# Reshaping a nanobody against a Tannerella FAD-binding protein

The target is an FAD-binding FR-type domain-containing protein from Tannerella, possibly just one domain of it.

Target sequence: MKEIRLNQVREREWISESFAPEKAAITLRVEFEAQTPGNSLVVERSITGTDWVVAAIVAGYGSDARTQEFGVDGITRGQQLRLVAGAPAKGMYIE

Starting nanobody: QVQLVESGGGSVQAGGSLRLSCAASGQIDGFLLVGWFRQAPGKEREGVAALLQPFGRTYYADSVKGRFTVSLDNAKNTVYLQMNSLKPEDTALYYCAALEQGGGVINVAGGKFYWGQGTQVTVSA

Backbone model:
Amino acid sequence: MKEIRLNQVREREWISESFAPEKAAITLRVEFEAQTPGNSLVVERSITGTDWVVAAIVAGYGSDARTQEFGVDGITRGQQLRLVAGAPAKGMYIE
Amino acid sequence: QVQLVESGGGSVQAGGSLRLSCAASGQIDGFLLVGWFRQAPGKEREGVAALLQPFGRTYYADSVKGRFTVSLDNAKNTVYLQMNSLKPEDTALYYCAALEQGGGVINVAGGKFYWGQGTQVTVSA
């Protein structure tokens, strides 16, 4: 289990430090400080560490839960991931 | 079913500006992820800009950063691409694409998108 800290970078934007899983799939768990409106979480990926694109979106009904747990797959070697949240949260992942 | 219709294309000289629009109709409750792609003759289609709701995060190709701006009018279900400082290499057919909505987690690489028919942009030297 590896912990992921999110830091506030703007009024409505929390971004984690990047992390690089060794396996092609991980399970992420994200805990928000409060129950949030839906669609508040994005997983971004980058090979370069500077050019980020969307990898996964937690969206739609049920996405307002304080605890969200989901899988991300298709991770290639050397790929970096990060979390972007619209509210204060912390994360963790397992491989 | 969702229909996407692009407009605002045309011919302009280098250094000029154009604003593209993408209007959505049909069974749609706004946009989750919507973006612009382009394809020049003899080239593969490439991503240009995208907007992610609900917190309005935007993404741009390096070739257009600082020149193009994507924006959204939720009341009209319309996404825009403001293109400034246009260059001849921006000449392409521009497409709007929107991620098919669903609940839960969406892995974008495997997601289904609705596509528009495209609008031509031609930039003369």

Residues are numbered sequentially along each chain, without an antibody numbering scheme. Every structure here, and every gain or loss in binding, is a computational estimate rather than a measurement.

The nanobody starts with CDR3 lying along a target strand, its Gly104, Ile106 and Val108 forming backbone hydrogen bonds with the target's Ala59, Ile57 and Ala55. CDR1 also touches target Ile57, while CDR2 covers a hydrophobic patch around target Val42 and Val84 and reaches nearby glutamates. Each design makes replacements in the template, the best nanobody so far.

## Ile106→Met

The binder's Ile106, in CDR3, pairs its backbone with target Ile57. Which way would binding move with Ile106→Met?

Downward, the prediction says. No reliable pose emerges, perhaps because unbranched methionine supports an extended strand less well than β-branched isoleucine.

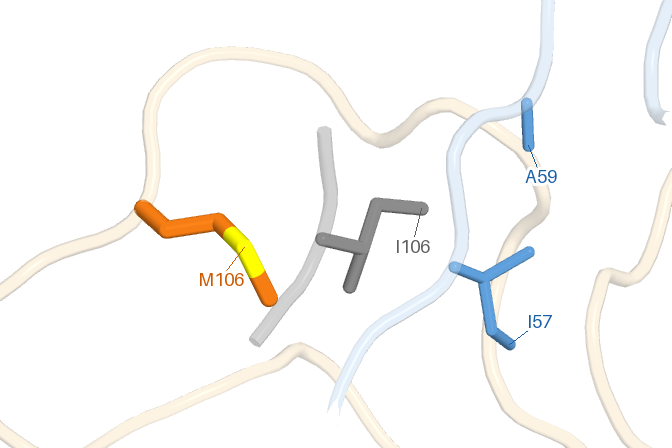
Ile106→Met overlaid on the earlier pose near target Ile57 and Ala59, with the old side chain gray, the new one orange and target residues blue. Only one of the repeated predictions is pictured each time, with dashes for its possible hydrogen bonds; some don't hold up in repeat predictions, and the text doesn't count them.

## Asn107→His

Asn107, in CDR3, grazes the target's Ala55, Ala56 and Asp73. What is Asn107→His likely to do to binding?

Likely enhance it, and histidine joins the template. It brushes target Ala55, Ala56 and Gly71, while the binder's Gly104 loses its backbone hydrogen bond. These contacts do not readily explain the gain.

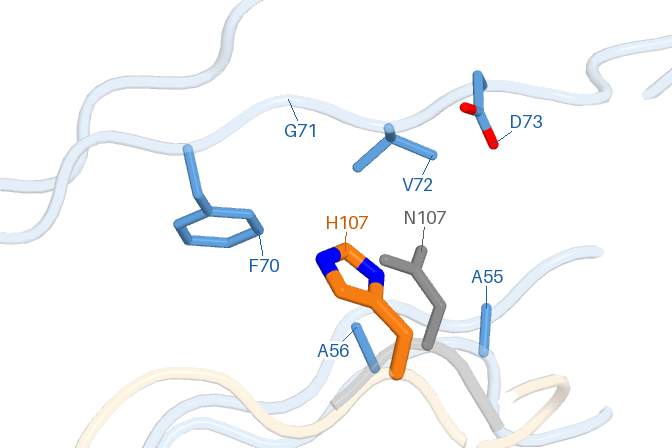
Asn107→His beside target Ala55, Ala56, Gly71 and Asp73.

## Leu52→Met and Gly102→Ile

CDR2's Leu52 rests on target Val42 and Ile57; CDR3's Gly102 has no steady partner. Are Leu52→Met and Gly102→Ile favourable?

No, they are predicted to be strongly unfavourable, leaving the pose uncertain. Methionine may fit the hydrophobic patch less snugly, but either replacement could be responsible.

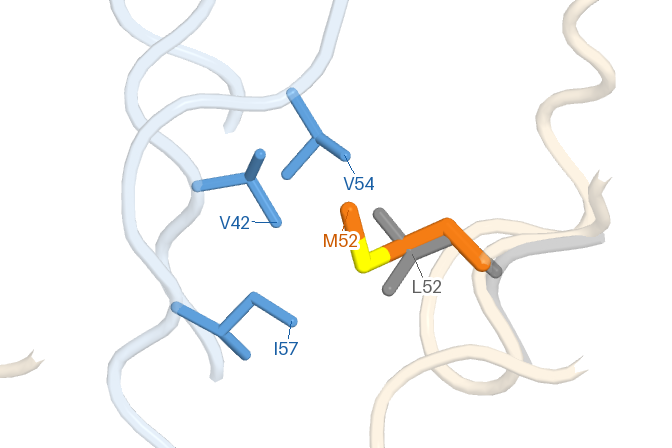
Leu52→Met overlaid on the earlier pose, with target Val42, Val54 and Ile57.

## Gly104→Gln and Val108→Met

In CDR3, Gly104 now only skims target residues 57 to 59, while Val108 contacts target Val54, Ala55 and Ile57. With Gly104→Gln and Val108→Met, would the binder hold more firmly?

No, far less firmly in the model, with no dependable placement. A longer side chain at 108 may crowd the paired strands, though its effect is not isolated.

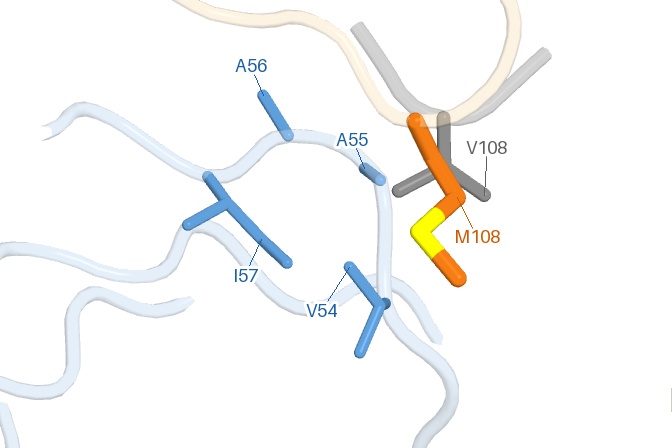
Val108→Met among target Val54, Ala55, Ala56 and Ile57.

## Arg57→Asp and Ile106→Thr

CDR2's Arg57 forms salt bridges with target Glu13 and Glu44, and Ile106 pairs with target Ile57. Do Arg57→Asp and Ile106→Thr make the binder stickier?

No, it is predicted to be much less sticky, and its position is unresolved. Aspartate probably repels the glutamates, while threonine keeps the branching at 106 but sacrifices hydrophobicity.

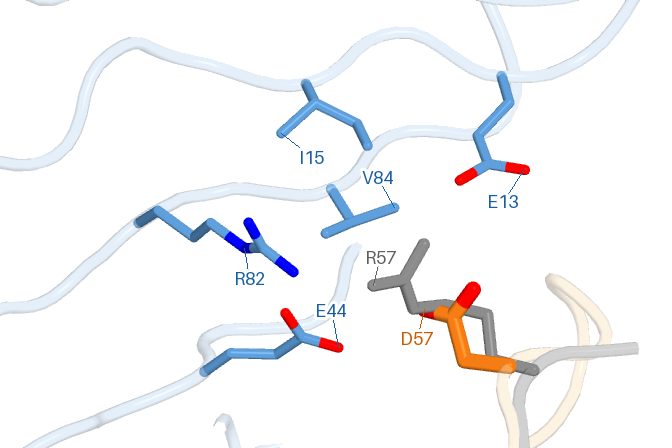
Arg57→Asp overlaid on the earlier pose near target Glu13, Glu44 and Arg82.

## Leu33→Pro and Phe55→Ile

CDR1's Leu33 touches target Ile57, and CDR2's Phe55 covers target Ser40, Val42 and residues 84 to 86. Where would Leu33→Pro and Phe55→Ile send binding?

Sharply downward, most likely. The model finds no convincing arrangement; proline may distort the backbone while isoleucine covers less surface.

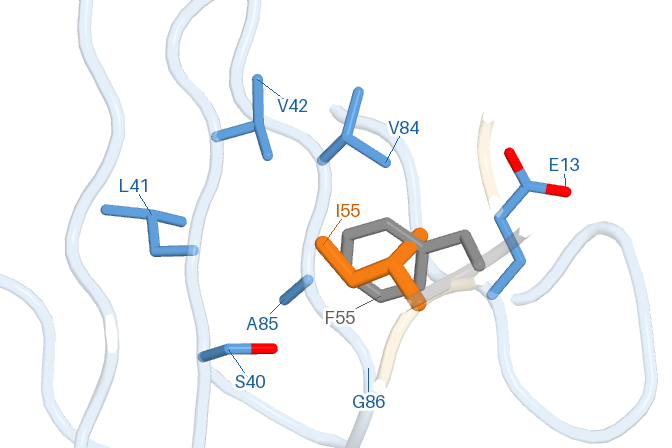
Phe55→Ile near target Ser40, Val42, Val84 and Gly86.

## Phe55→Asp and Val108→Tyr

Phe55 lies over target Val42 and Val84, and Val108 sits against target Val54, Ala55 and Ile57. What should Phe55→Asp and Val108→Tyr do to binding?

Greatly diminish it, by the computation, which cannot place the binder reliably. Burying a charge on hydrophobic surface is costly and tyrosine is bulky, so both are plausible causes.

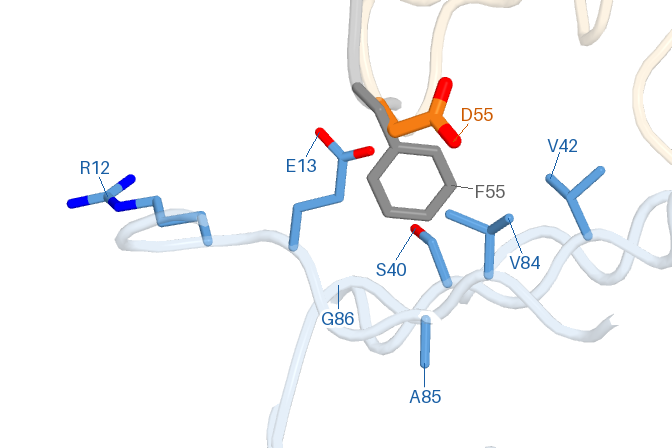
Phe55→Asp overlaid on the earlier pose near target Glu13, Val42 and Val84.

## Phe55→Ile

Phe55's ring stretches from target Ser40 and Val42 to Gly86. Is Phe55→Ile favourable by itself?

No, it is computed to be unfavourable. Isoleucine touches target Glu13, Val84 and Ala85 but gives up Ser40, Val42 and Gly86. The binder's Arg57 gains packing on target Glu44 and Gly104 recovers its hydrogen bond, yet these apparently cannot make up for the broad ring.

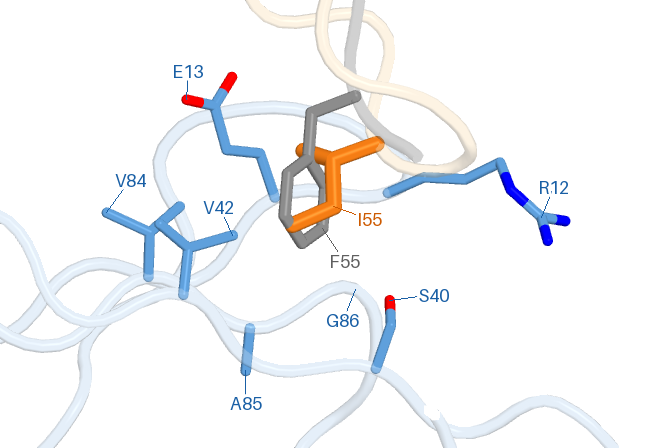
Phe55→Ile with target Glu13, Ser40, Val42, Val84 and Ala85.

## Ile106→Leu

Ile106 bonds to target Ile57 through its backbone. Would Ile106→Leu give a firmer hold?

No, a far weaker one is predicted, with no trustworthy pose. Leucine is the same size but branches farther from the backbone, suggesting that shape matters here.

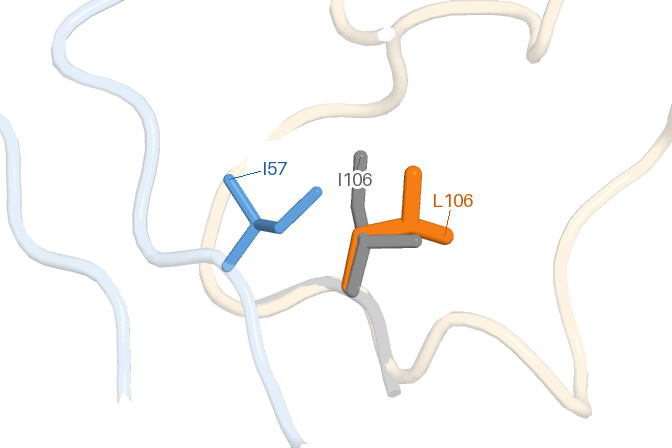
Ile106→Leu beside target Ile57.

## Leu99→Tyr and Gly102→Lys

In CDR3, Leu99 just reaches target Ile57, and Gly102 makes no lasting contact. Do Leu99→Tyr and Gly102→Lys make the binder stickier?

No, much less sticky in the model, and the pose is unclear. Larger side chains might reshape the loop, but the contacts offer little explanation.

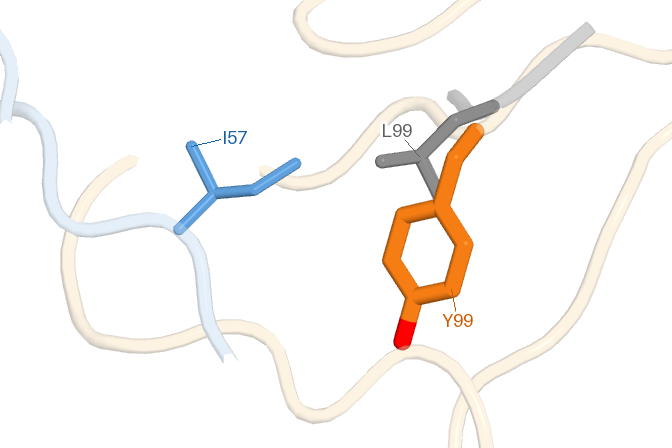
Leu99→Tyr near target Ile57.

## Leu33→Phe and Ala109→Val

Leu33 leans on target Ile57, while CDR3's Ala109 lightly touches target Ala55. Which way would Leu33→Phe and Ala109→Val move binding?

Steeply downward, most likely, with no well-defined complex. Both add bulk beside the same target strand, where room may be limited.

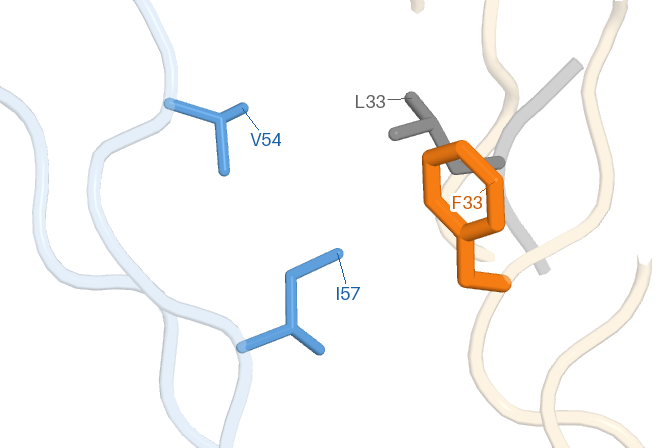
Leu33→Phe near target Val54 and Ile57.

## Ile106→His

Ile106 forms the backbone link to target Ile57. What is Ile106→His likely to do to binding?

Likely diminish it greatly, leaving the binder without a credible placement. Histidine is polar and lacks β-branching, so it may suit this strand poorly.

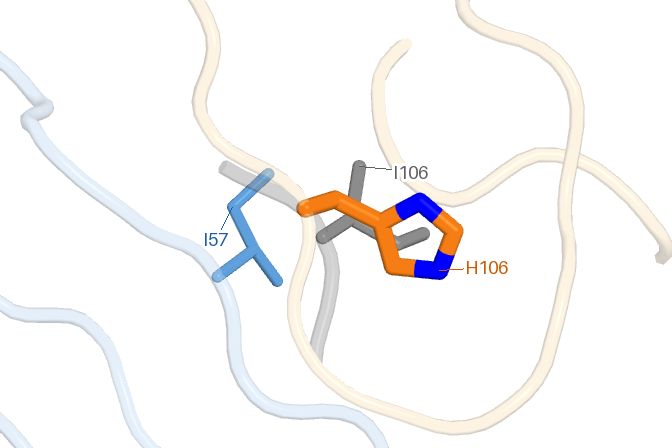
Ile106→His beside target Ile57.

## Gln101→Ile

CDR3's Gln101 has no consistent contact with the target. Is Gln101→Ile favourable?

No, it is predicted to be very unfavourable, and no secure pose results. The contacts do not say why; an effect on loop shape is possible.

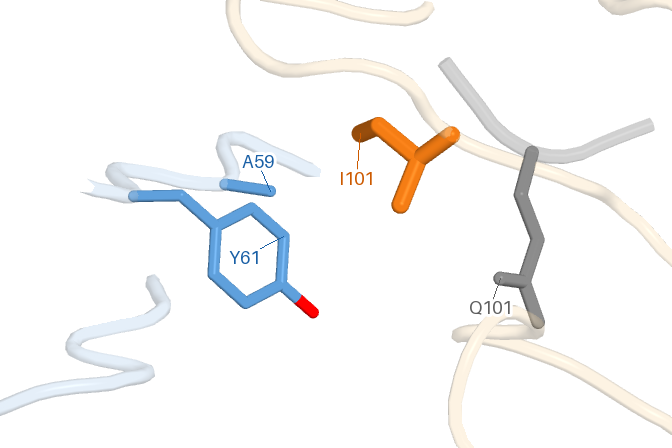
Gln101→Ile near target Ala59 and Tyr61.

## Phe55→Ile and Arg57→Lys

Phe55 covers target Val42 and Val84, and Arg57 bridges target Glu13 and Glu44. Would Phe55→Ile and Arg57→Lys tighten the grip?

No, the modelled grip is far looser and the pose doubtful. The drop exceeds that from Phe55→Ile alone, suggesting that lysine, despite its charge, cannot match arginine's broad hydrogen-bonding group here.

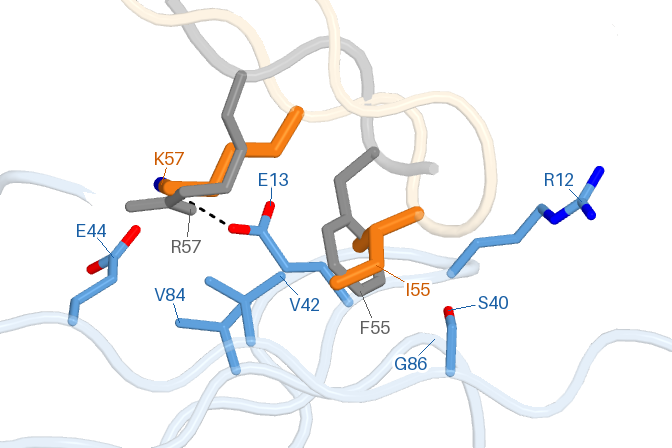
Phe55→Ile and Arg57→Lys near target Glu13, Val42, Glu44 and Val84.

## Gly104→Ile and Ile106→Val

Gly104 skims target Ile57, Val58 and Ala59, and Ile106 pairs with target Ile57. Do Gly104→Ile and Ile106→Val make the binder stickier?

Yes, stickier by prediction, and both enter the template. Ile104 makes a backbone hydrogen bond with target Ala59 and packs against Gln68, while Val106 keeps the bond to Ile57. The binder's Val105 trades target Val58 for Gln68, and its Leu33 stops packing on target Ile57. Both newcomers are β-branched and may steady the strand, though neither can be credited alone.

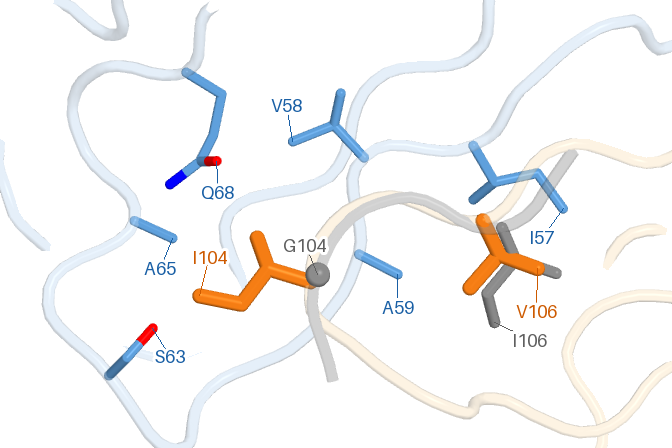
Gly104→Ile and Ile106→Val along target Ile57, Val58, Ala59 and Gln68.

## Pro54→Arg and Tyr59→Arg

In CDR2, Pro54 touches target Ser40, while Tyr59 hydrogen-bonds to target Glu44 and lies against its Trp52 and Val54. Where would Pro54→Arg and Tyr59→Arg take binding?

Far downward, most likely, with the binder's position unsettled. Arginine might complement the glutamate, but losing proline's rigidity or tyrosine's aromatic packing probably costs more.

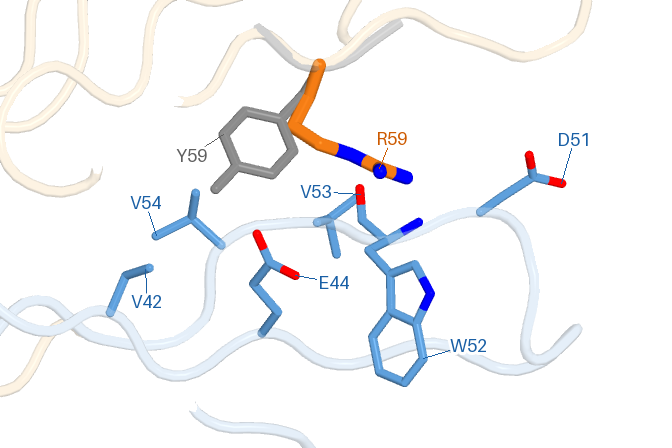
Tyr59→Arg overlaid on the earlier pose near target Glu44, Trp52 and Val54.

## Gly102→Thr

CDR3's Gly102 has no steady target partner. What is Gly102→Thr likely to do to binding?

Likely enhance it greatly, and threonine joins the template. It makes no steady contact either, so the interface does not explain the gain. A small polar side chain may help organize the loop; isoleucine and lysine appeared here only alongside other replacements.

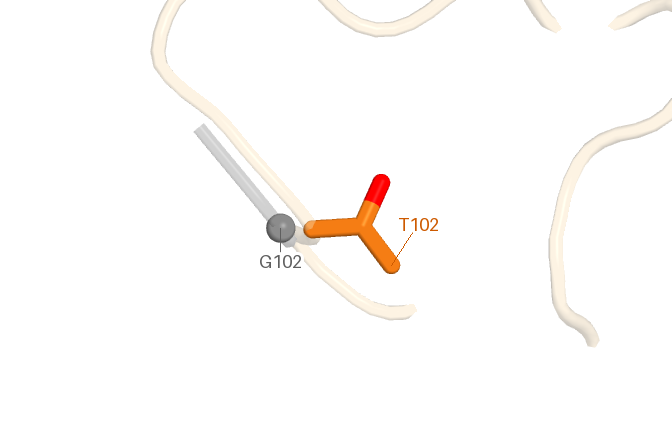
Gly102→Thr, with no target residue close enough to be drawn.

## What this target wants from a binder

The best design carries Gly102→Thr, Gly104→Ile, Ile106→Val and Asn107→His. Its modelled interface is well defined, and it is predicted to bind far better than the start.

Final nanobody: QVQLVESGGGSVQAGGSLRLSCAASGQIDGFLLVGWFRQAPGKEREGVAALLQPFGRTYYADSVKGRFTVSLDNAKNTVYLQMNSLKPEDTALYYCAALEQTGIVVHVAGGKFYWGQGTQVTVSA

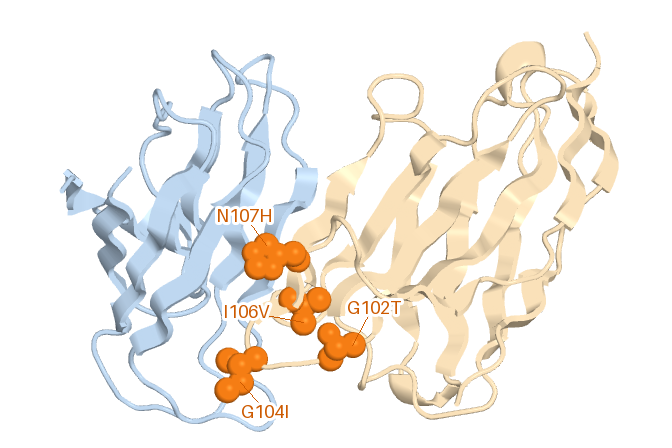
The final complex, target pale blue and binder pale orange, with side chains that differ from the start shown as orange spheres.

The predictions favor a CDR3 strand whose hydrophobic, β-branched Ile104, Val106 and Val108 pair with the backbone of target Ala59, Ile57 and Ala55. Between them, Val105 rests on target Phe70, and His107 now packs on target Ala56 and hydrogen-bonds to the backbone of Gly71. Threonine is preferred to glycine at binder position 102, and glutamine, now touching target Ala59, to isoleucine at 101.

In CDR2, they favor an aromatic ring at 55 over target Val42 and Val84, and arginine at 57 facing target Glu13 and Glu44. The binder's Leu52 and Tyr59 complete this face, though neither is tested alone.

They argue against methionine, leucine or histidine at binder position 106, and against isoleucine at 55. Negative charge at 55 or 57 and extra bulk at 33, 99, 108 or 109 also look risky, but that evidence comes only from paired replacements.